The target was an antibiotic biosynthesis monooxygenase from Novosphingobium, or possibly one domain of it. The site lay mainly on two helical stretches and an adjoining loop, and the binder was an antibody Fv.

Target sequence: MILVIGTFRIPPENLALALPLAERVVHATRAEDGCIAYSYAQDLLDPGLIHVSEKWRDRAALDAHFKTAHMQAWITERASLALHDRAIRVFESDEGVAV

Starting design: VH: EVQLQQSGPELVKPGASVKMSCKASGYDFIDYFMHWVKQKPGQGLEWIGFIFPEANAAKYNEKFKGKATLTSDKSSSTAYMELSSLTSKDSAVYYCARETYGDFSLEYWGQGTTLTVSS VL: DVLMTQTPLSLPVSLGDQASISCRSSQSLEDEDGIILFEWYLQKPGQSPKLLIYKLSNRFSGVPDRFSGSGSGTDFTLKISRVEAEDLGVYYCFQVQGGSFTFGGGTKLEIK

This is the structural model for those sequences.
């Protein structure tokens, strides 16, 4: 399986516009084939810092995700609302062990 | 089909306020940004700002902060722009324009509302 | 704010000529992912503006292939390979990058 973990930043002046658009891409992405988990979360101490947590069945599912209309729209929306400092990494992983 | 129908011409006195409308049809109004653009007679286009009706949230060109106020009414699928403290410099045609989904390109334009500010 | 400077202000042509319109931004329009959101509009006399080119080089639906957009960094160009009468009017560049949205000053394409 594939894990995608990291952060990005929303300028404070654009939070009210960007957060509903982020919700929209999260909802659409969760309906994709091969999406196991997909979450954006605001940092408790820094509302402009967004944590990204994704889990995909395989690399093919992740690659298909980047071709969807909703992801292409999100990429444009990120650029136009000055979302920045993307620090996101992709990992190959097993299921892990519950703790 | 997508249509944007703007309110009719306005003739107002300096110092007054005016509120103009842009009624949208043919699409899900809350899902698309609505932009506003100013054009003075014989001059170019100026971007004023946009509103996202679903969030009722707006962003403005810095030049128009304090001059323009963007609002929307979801139940009537209508976007509004109010211009305050009017001067002759506010005399222009004002367009509403709907973005292409997730693209911010201005695909559909209203016919324009002419505002004349005269003493 | 990003300033957009269009040249020339007026471009007299004969029908069938090639035309070239330039737009320069005060700063790079590439975001940290290399994405450029840049557009061209045409406003014909007595009409609302119409979208021609989006995302730098993509022709909008129904736009003839004689129109092409290109550029990088701060310098952008619209070319018309063979000007027709329906192409006359004022052309505007528009940038939608970095939370700031700005039109160029316009270029009037007109008959000599």

Numbering ran sequentially along each chain, not by an antibody scheme. All structures and binding effects were predicted from modelled interfaces, and none was measured.

At the start, VH covered target Leu17, Pro20 and Leu21 with phenylalanines and hydrogen-bonded to Asn14 and Arg24. VL met the target from Thr76 to Arg86. Each mutant was built on and compared with the template, the best design up to that point.

## Mutant 1: CDR-H2

VH Ala58 to Lys and Lys59 to Gln greatly reduced predicted binding. Ala58 had only grazed target Leu17, while Lys59 had lain against it and hydrogen-bonded to Asn14. Moving the lysine along the loop may have disturbed this arrangement, but the mutant could not be placed reliably on the target.

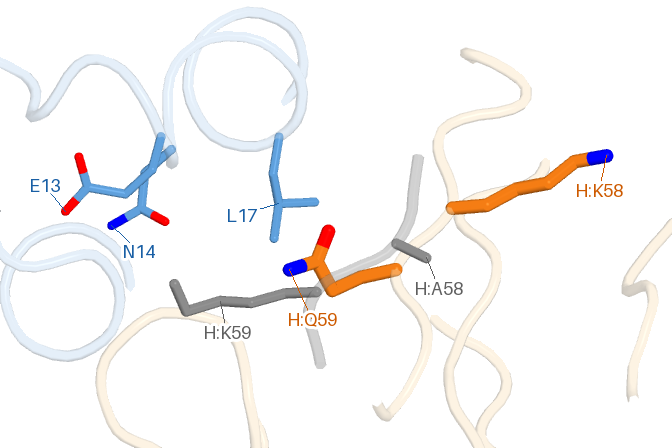
VH Ala58 to Lys and Lys59 to Gln near target Glu13, Asn14 and Leu17, with old side chains gray, new ones orange and target residues blue. Only one of the repeated predictions is pictured each time, with dashes for its possible hydrogen bonds; some don't hold up in repeat predictions, and the text doesn't count them.

## Mutant 2: CDR-H2 and CDR-L1

VH Phe52 to Met, with VL Glu32 to His and Asp33 to Gln, was predicted to be very harmful. Phe52 had covered target Pro20 and Leu21, Glu32 had hydrogen-bonded to the Asp85 backbone, and Asp33 had formed a salt bridge with Arg86. Losing that charge pair was a plausible cause, though no dependable structure emerged.

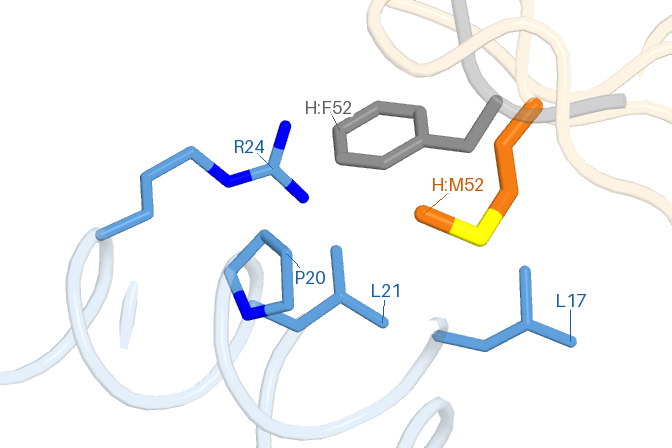
VH Phe52 to Met beside target Leu17, Pro20, Leu21 and Arg24.

## Mutant 3: The VL loops

For VL Glu32 to His, Lys55 to Tyr and Gly98 to Ile, the predicted effect was strongly negative. Glu32 had bonded to target Asp85, Lys55 had brushed Thr76, and Gly98 had shared a backbone hydrogen bond with Ala79. The new binding mode was uncertain, but branched isoleucine might not have allowed glycine's close approach.

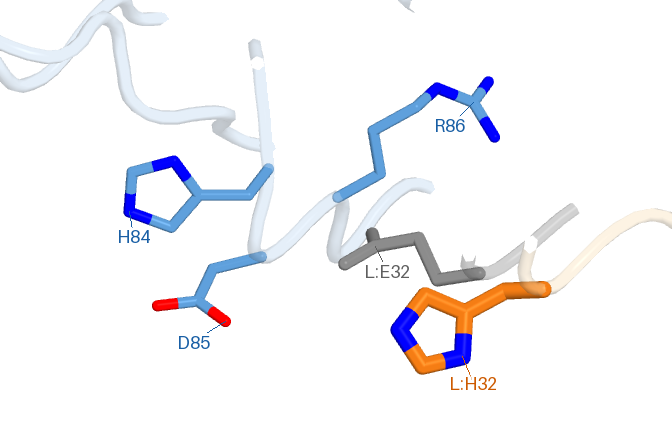
VL Glu32 to His near target His84, Asp85 and Arg86.

## Mutant 4: CDR-H2, CDR-L1 and CDR-L3

VH Phe52 to Met, with VL Ile35 to Trp and Phe101 to Leu, left predicted binding essentially unchanged, and the template stayed. Met52 covered target Leu17 as well as Pro20 and Leu21, Trp35 lay against Gln72 and Ile75, and Leu101 kept the Ser80 contact. VH Lys59, however, lost its bond to Asn14. Since methionine was tolerated here, the VL mutations became the likelier problem in mutant 2.

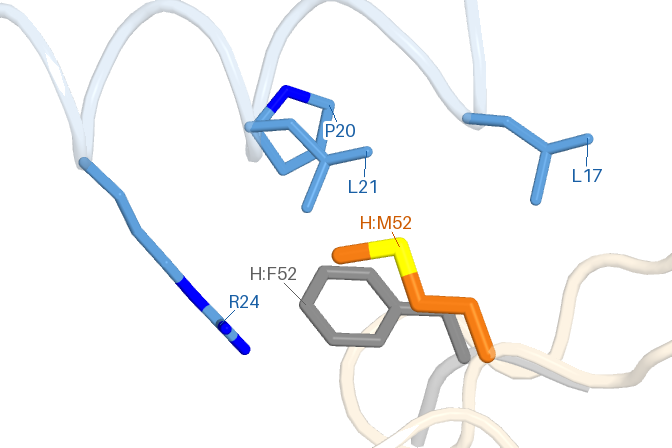
VH Phe52 to Met with target Leu17, Pro20, Leu21 and Arg24.

## Mutant 5: Two aspartates

Predicted affinity was far lower with VH Asp31 to Ser and VL Asp33 to Asn. Asp31 had bonded to target Arg24 through its backbone, which serine could also have done, but neutral asparagine could not reproduce the salt bridge to Arg86. This pointed toward Asp33, although no trustworthy complex was obtained.

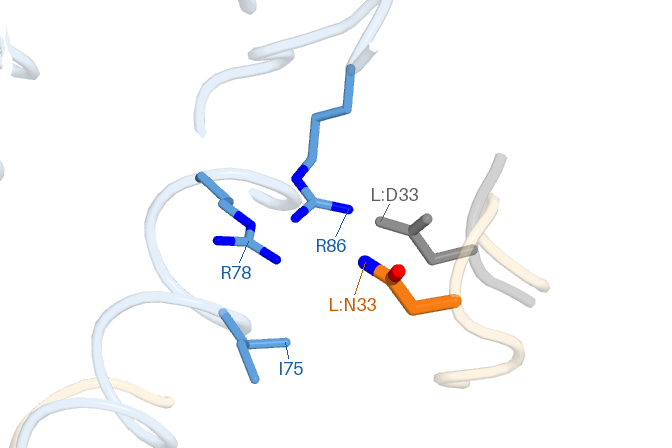
VL Asp33 to Asn near target Ile75, Arg78 and Arg86.

## Mutant 6: CDR-H1 and CDR-L3

VH Asp31 to Thr and VL Gly99 to Thr were together predicted to weaken binding sharply. The original residues had made backbone hydrogen bonds to target Arg24 and Ser80, respectively. Threonine branches next to the backbone and may have strained either loop, but the placement was too uncertain to tell.

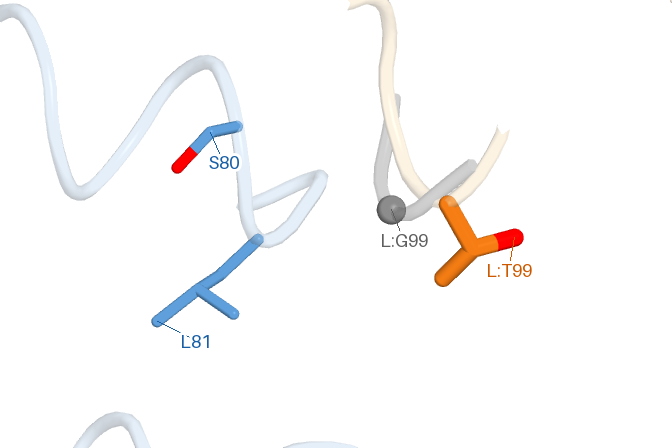
VL Gly99 to Thr beside target Ser80 and Leu81.

## Mutant 7: CDR-H2 and CDR-H3

VH Lys59 to Asp, Tyr101 to Trp and Phe104 to Trp had a large negative predicted effect. Lys59 had bonded to target Asn14, Tyr101 had bonded to Arg24, and Phe104 had rested on Glu77 and Ser80. No credible complex formed, leaving the charge reversal and the larger rings as possible causes.

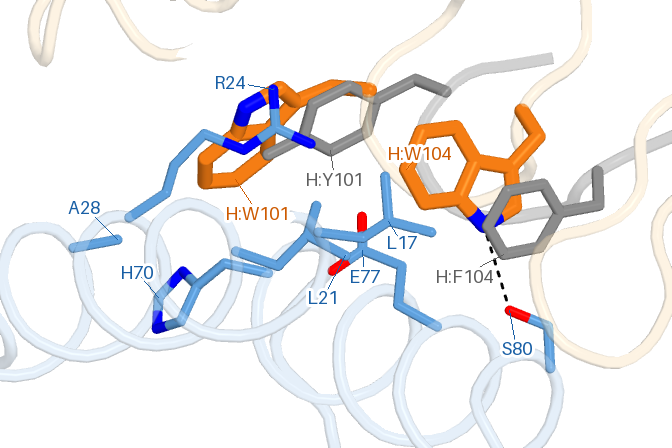
VH Tyr101 to Trp and Phe104 to Trp among target Leu21, Arg24, Glu77 and Ser80.

## Mutant 8: CDR-H3 and CDR-L1

With VH Phe104 to Gln and VL Glu32 to Arg, predicted binding was much reduced. The first removed a ring from target Glu77 and Ser80, and the second put positive charge near Arg86. Lost packing or repulsion could have been responsible, but the model gave no reliable arrangement.

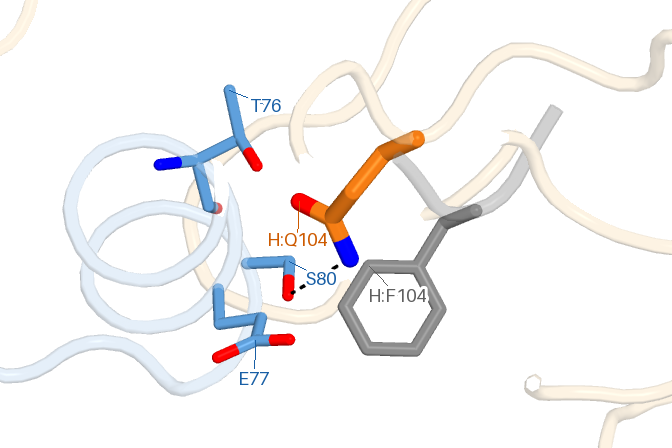
VH Phe104 to Gln near target Thr76, Glu77 and Ser80.

## Mutant 9: Two phenylalanines

VH Phe33 to Val and Phe52 to Val were predicted to be highly harmful. The rings had jointly covered target Leu17, Pro20 and Leu21. The new structure was doubtful, but valine, though hydrophobic, was probably too short to reach across this patch.

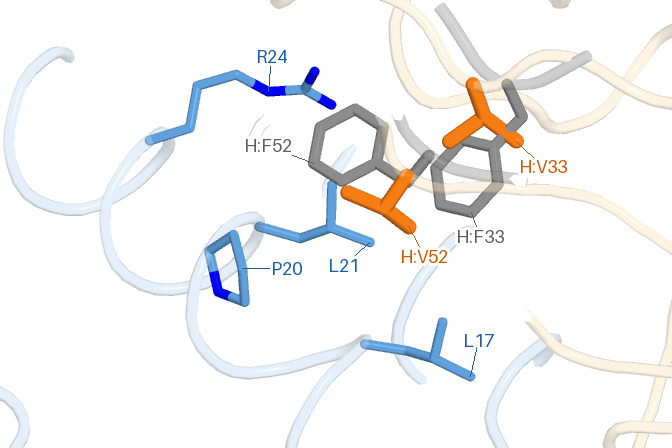
VH Phe33 to Val and Phe52 to Val facing target Leu17, Pro20, Leu21 and Arg24.

## Mutant 10: CDR-H1 and CDR-H3

VH Phe33 to Ile and Gly102 to Ser lowered predicted affinity. Ile33 kept target Leu21 but lost Leu17, and the faint contacts of position 102 shifted toward Ala69 and Gln72. VH Glu99 also came near target Glu77, so repulsion may have added to the thinner packing.

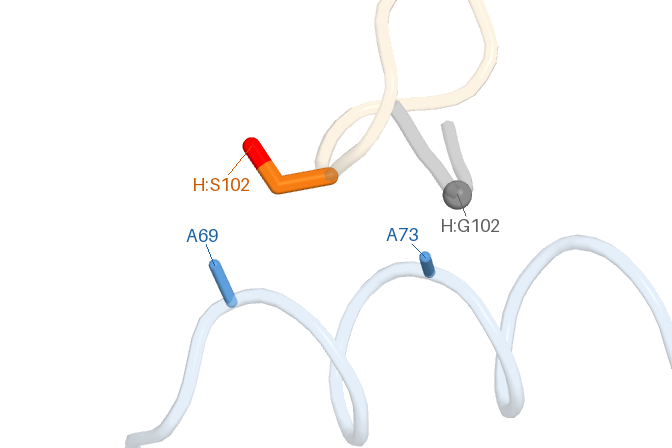
VH Gly102 to Ser near target Ala69 and Ala73, with the old binder laid onto the new pose.

## Mutant 11: CDR-H1 and CDR-L1

The predicted effect of VH Phe33 to Pro and VL Asp33 to Gly was severely negative. The pair removed both the ring over target Leu17 and Leu21 and the charge partner of Arg86, and could also have reshaped the loops. No convincing complex was available to separate these effects.

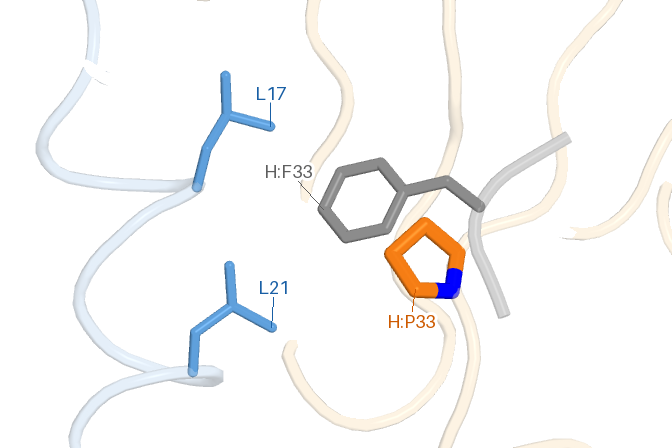
VH Phe33 to Pro beside target Leu17 and Leu21.

## Mutant 12: CDR-H2 and CDR-L1

VH Ala57 to Val and VL Ile35 to Leu improved predicted binding, and this mutant became the template. Val57 brought more hydrophobic bulk to target Ala16 and Leu17, while Leu35 lightly met Thr76 and Ala79 in addition to Ile75. VH Phe52 gained contact with Leu17, and VL Lys55 hydrogen-bonded to Thr76. The pair seemed to tighten the existing fit.

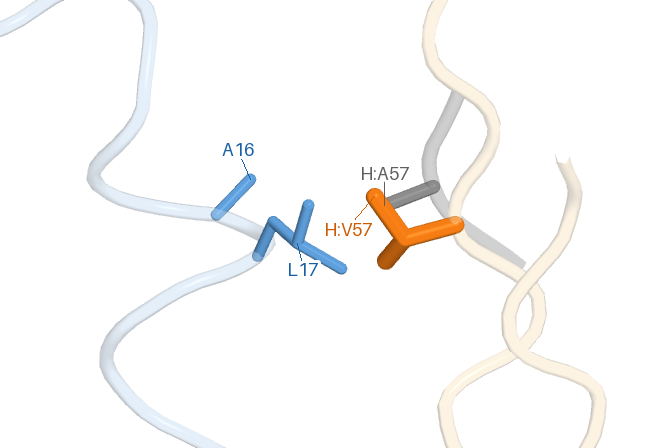
VH Ala57 to Val against target Ala16 and Leu17.

## Mutant 13: CDR-H2 and CDR-H3

VH Lys59 to Tyr and Gly102 to Ser were predicted to weaken binding. Tyr59 kept the bond to target Asn14 and lay against Leu17, and Ser102 gained a backbone bond to Thr76. Elsewhere, VH Phe33 lost Leu17 and Tyr101 lost its bond to Arg24, which may have outweighed the local gains.

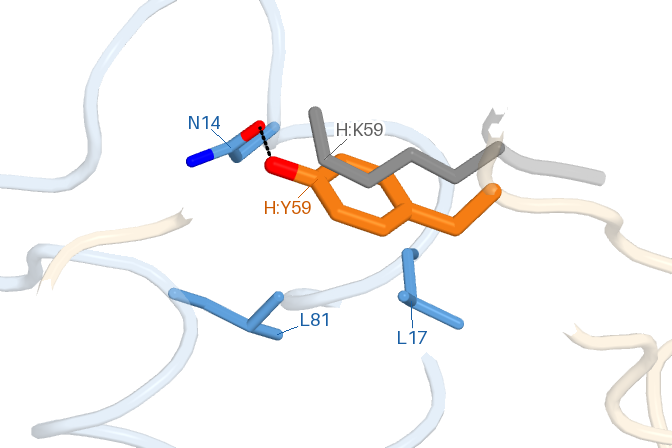
VH Lys59 to Tyr near target Asn14, Leu17 and Leu81.

## Mutant 14: Two glutamates

Predicted affinity was higher with VH Glu99 to Ser and VL Glu30 to Leu, and both were carried forward. Neither position touched the target steadily before or after, so the effect was presumably indirect, perhaps including less repulsion from target Glu77. VL Glu32 gained a salt bridge to Arg86, VL Asp33 gained one to Arg78, and VH Asp103 met Thr76. VH Phe33 and Tyr101 suffered the same losses as in mutant 13, so those losses alone were not decisive.

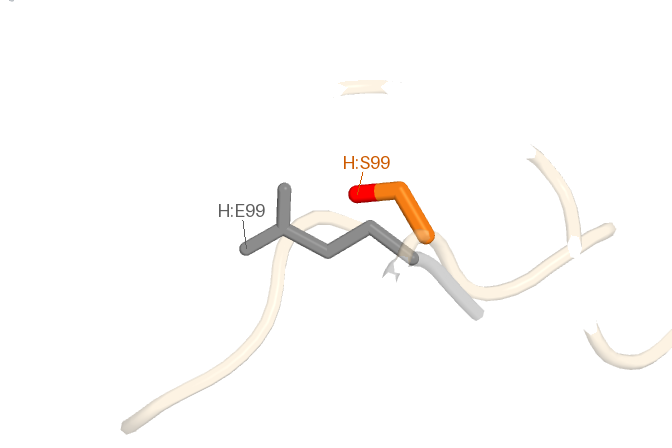
VH Glu99 to Ser, with no target residue close enough to be drawn.

## Mutant 15: CDR-H3, CDR-L1 and CDR-L3

VH Ser105 to Ala, with VL Asp31 to Asn and Gln97 to Lys, reduced predicted binding substantially. Position 105 remained without steady contact, Asn31 still rested on target Ala79, and Lys97 skimmed only Ser80. VH Asp103 lost Thr76, and VL Leu37 lost Ala79 and Ser80. These modest shifts did not explain so large a drop.

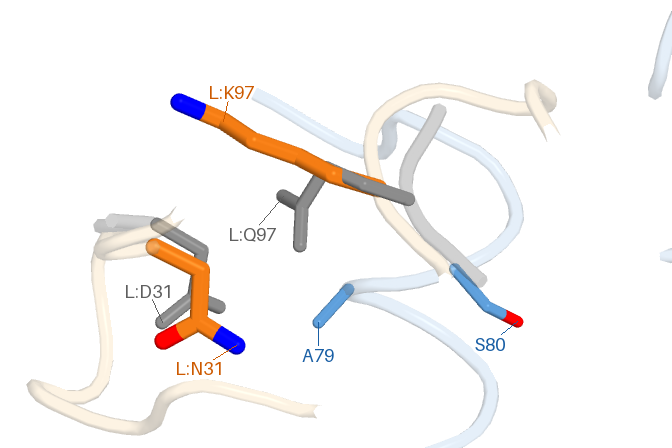
VL Asp31 to Asn and Gln97 to Lys near target Ala79 and Ser80.

## Mutant 16: CDR-H2, CDR-L1 and CDR-L3

VH Glu54 to Tyr, with VL Asp31 to Asn and Gly99 to Asn, was predicted to be helpful and gave the new template. Glu54 had hardly reached target Arg24, whereas Tyr54 lay against Pro20, a suitable partner for an aromatic ring. Asn31 loosened its contact with Ala79. Asn99 traded glycine's backbone bond to Ser80 for a hydrogen bond to Asn14, while VH Lys59 bonded to the Ser80 backbone. Asn31 thus seemed unlikely to explain mutant 15 by itself.

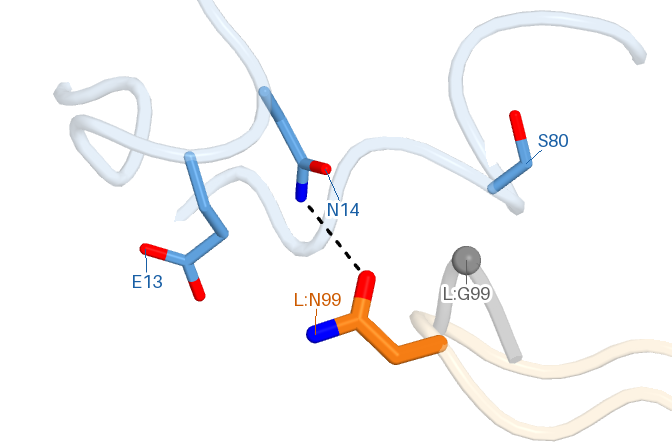
VL Gly99 to Asn near target Glu13, Asn14 and Ser80.

## Mutant 17: CDR-H2 and CDR-L1

VH Phe52 to Tyr and VL Glu32 to Asp were predicted to be roughly harmless, and the template was retained. Tyr52 kept target Leu17 and Leu21 but lost Pro20. The shorter Asp32 no longer formed a salt bridge with Arg86, suggesting that this pairing was dispensable.

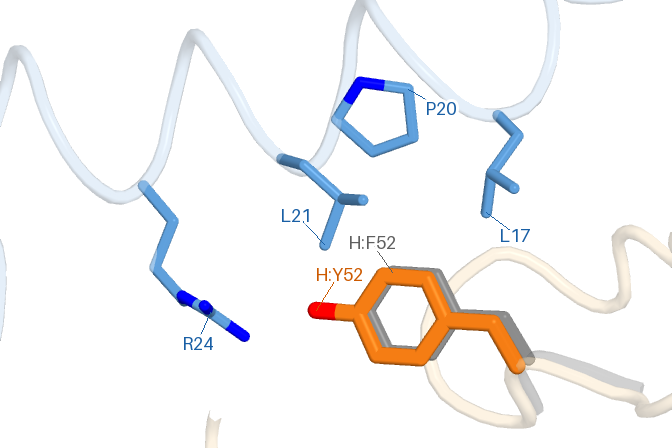
VH Phe52 to Tyr beside target Leu17, Pro20, Leu21 and Arg24.

## Mutant 18: CDR-H3

For VH Tyr101 to Arg and Gly102 to Ser, the predicted effect was negative. Tyr101 had lain against and hydrogen-bonded to target Arg24. Arg101 formed a salt bridge with Glu77 but sat close to Arg24, where repulsion may have offset the gain. Ser102 met Ala73 and Thr76, while VH Phe52 lost Pro20 and Asp103 lost Thr76.

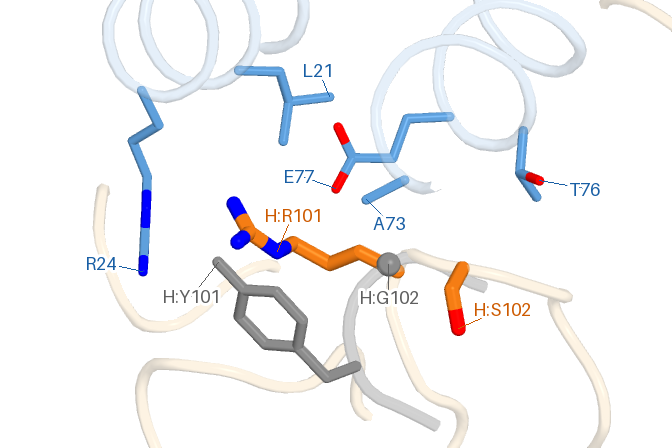
VH Tyr101 to Arg and Gly102 to Ser among target Arg24, Ala73, Thr76 and Glu77.

## The final design

Mutant 16 was the best overall, with a confidently modelled interface and much higher predicted affinity than the start. It carried VH Tyr54, Val57 and Ser99, and VL Leu30, Asn31, Leu35 and Asn99.

Final sequence: VH: EVQLQQSGPELVKPGASVKMSCKASGYDFIDYFMHWVKQKPGQGLEWIGFIFPYANVAKYNEKFKGKATLTSDKSSSTAYMELSSLTSKDSAVYYCARSTYGDFSLEYWGQGTTLTVSS VL: DVLMTQTPLSLPVSLGDQASISCRSSQSLLNEDGLILFEWYLQKPGQSPKLLIYKLSNRFSGVPDRFSGSGSGTDFTLKISRVEAEDLGVYYCFQVQGNSFTFGGGTKLEIK

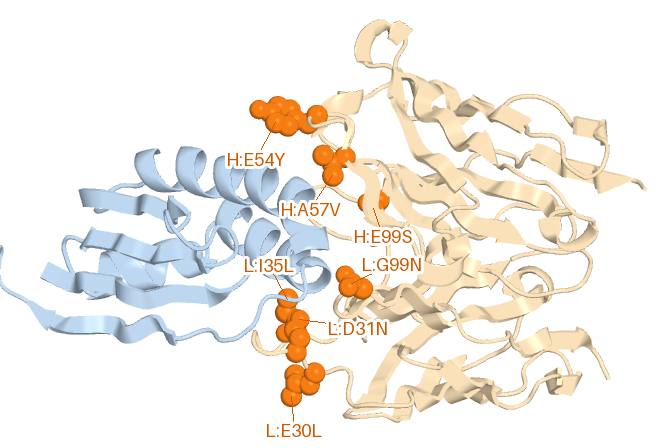
The whole final complex, with the target pale blue, the binder pale orange and side chains that differ from the start as orange spheres.

Because mutations always came in groups, preferences at single positions remained inferences. The predictions favored broad hydrophobic cover of target Ala16, Leu17, Pro20 and Leu21, supplied by VH Phe33, Phe50, Phe52, Tyr54 and Val57. Methionine or tyrosine was tolerated at VH 52. On the other helix, they favored nonpolar contact from VH Phe104 and VL Leu35, Leu37 and Phe101, with VL Gly98 bonding to the Ala79 backbone.

Around this core, the predictions favored an acid at VL 33 for target Arg78 and Arg86, VH Asp31 and Tyr101 at Arg24, and hydrogen-bonding side chains at VH 59 and VL 99 for Asn14. They disfavored designs that shrank VH Phe33, neutralized VL Asp33, replaced VH Gly102 with serine, or put arginine close to the target's own arginines.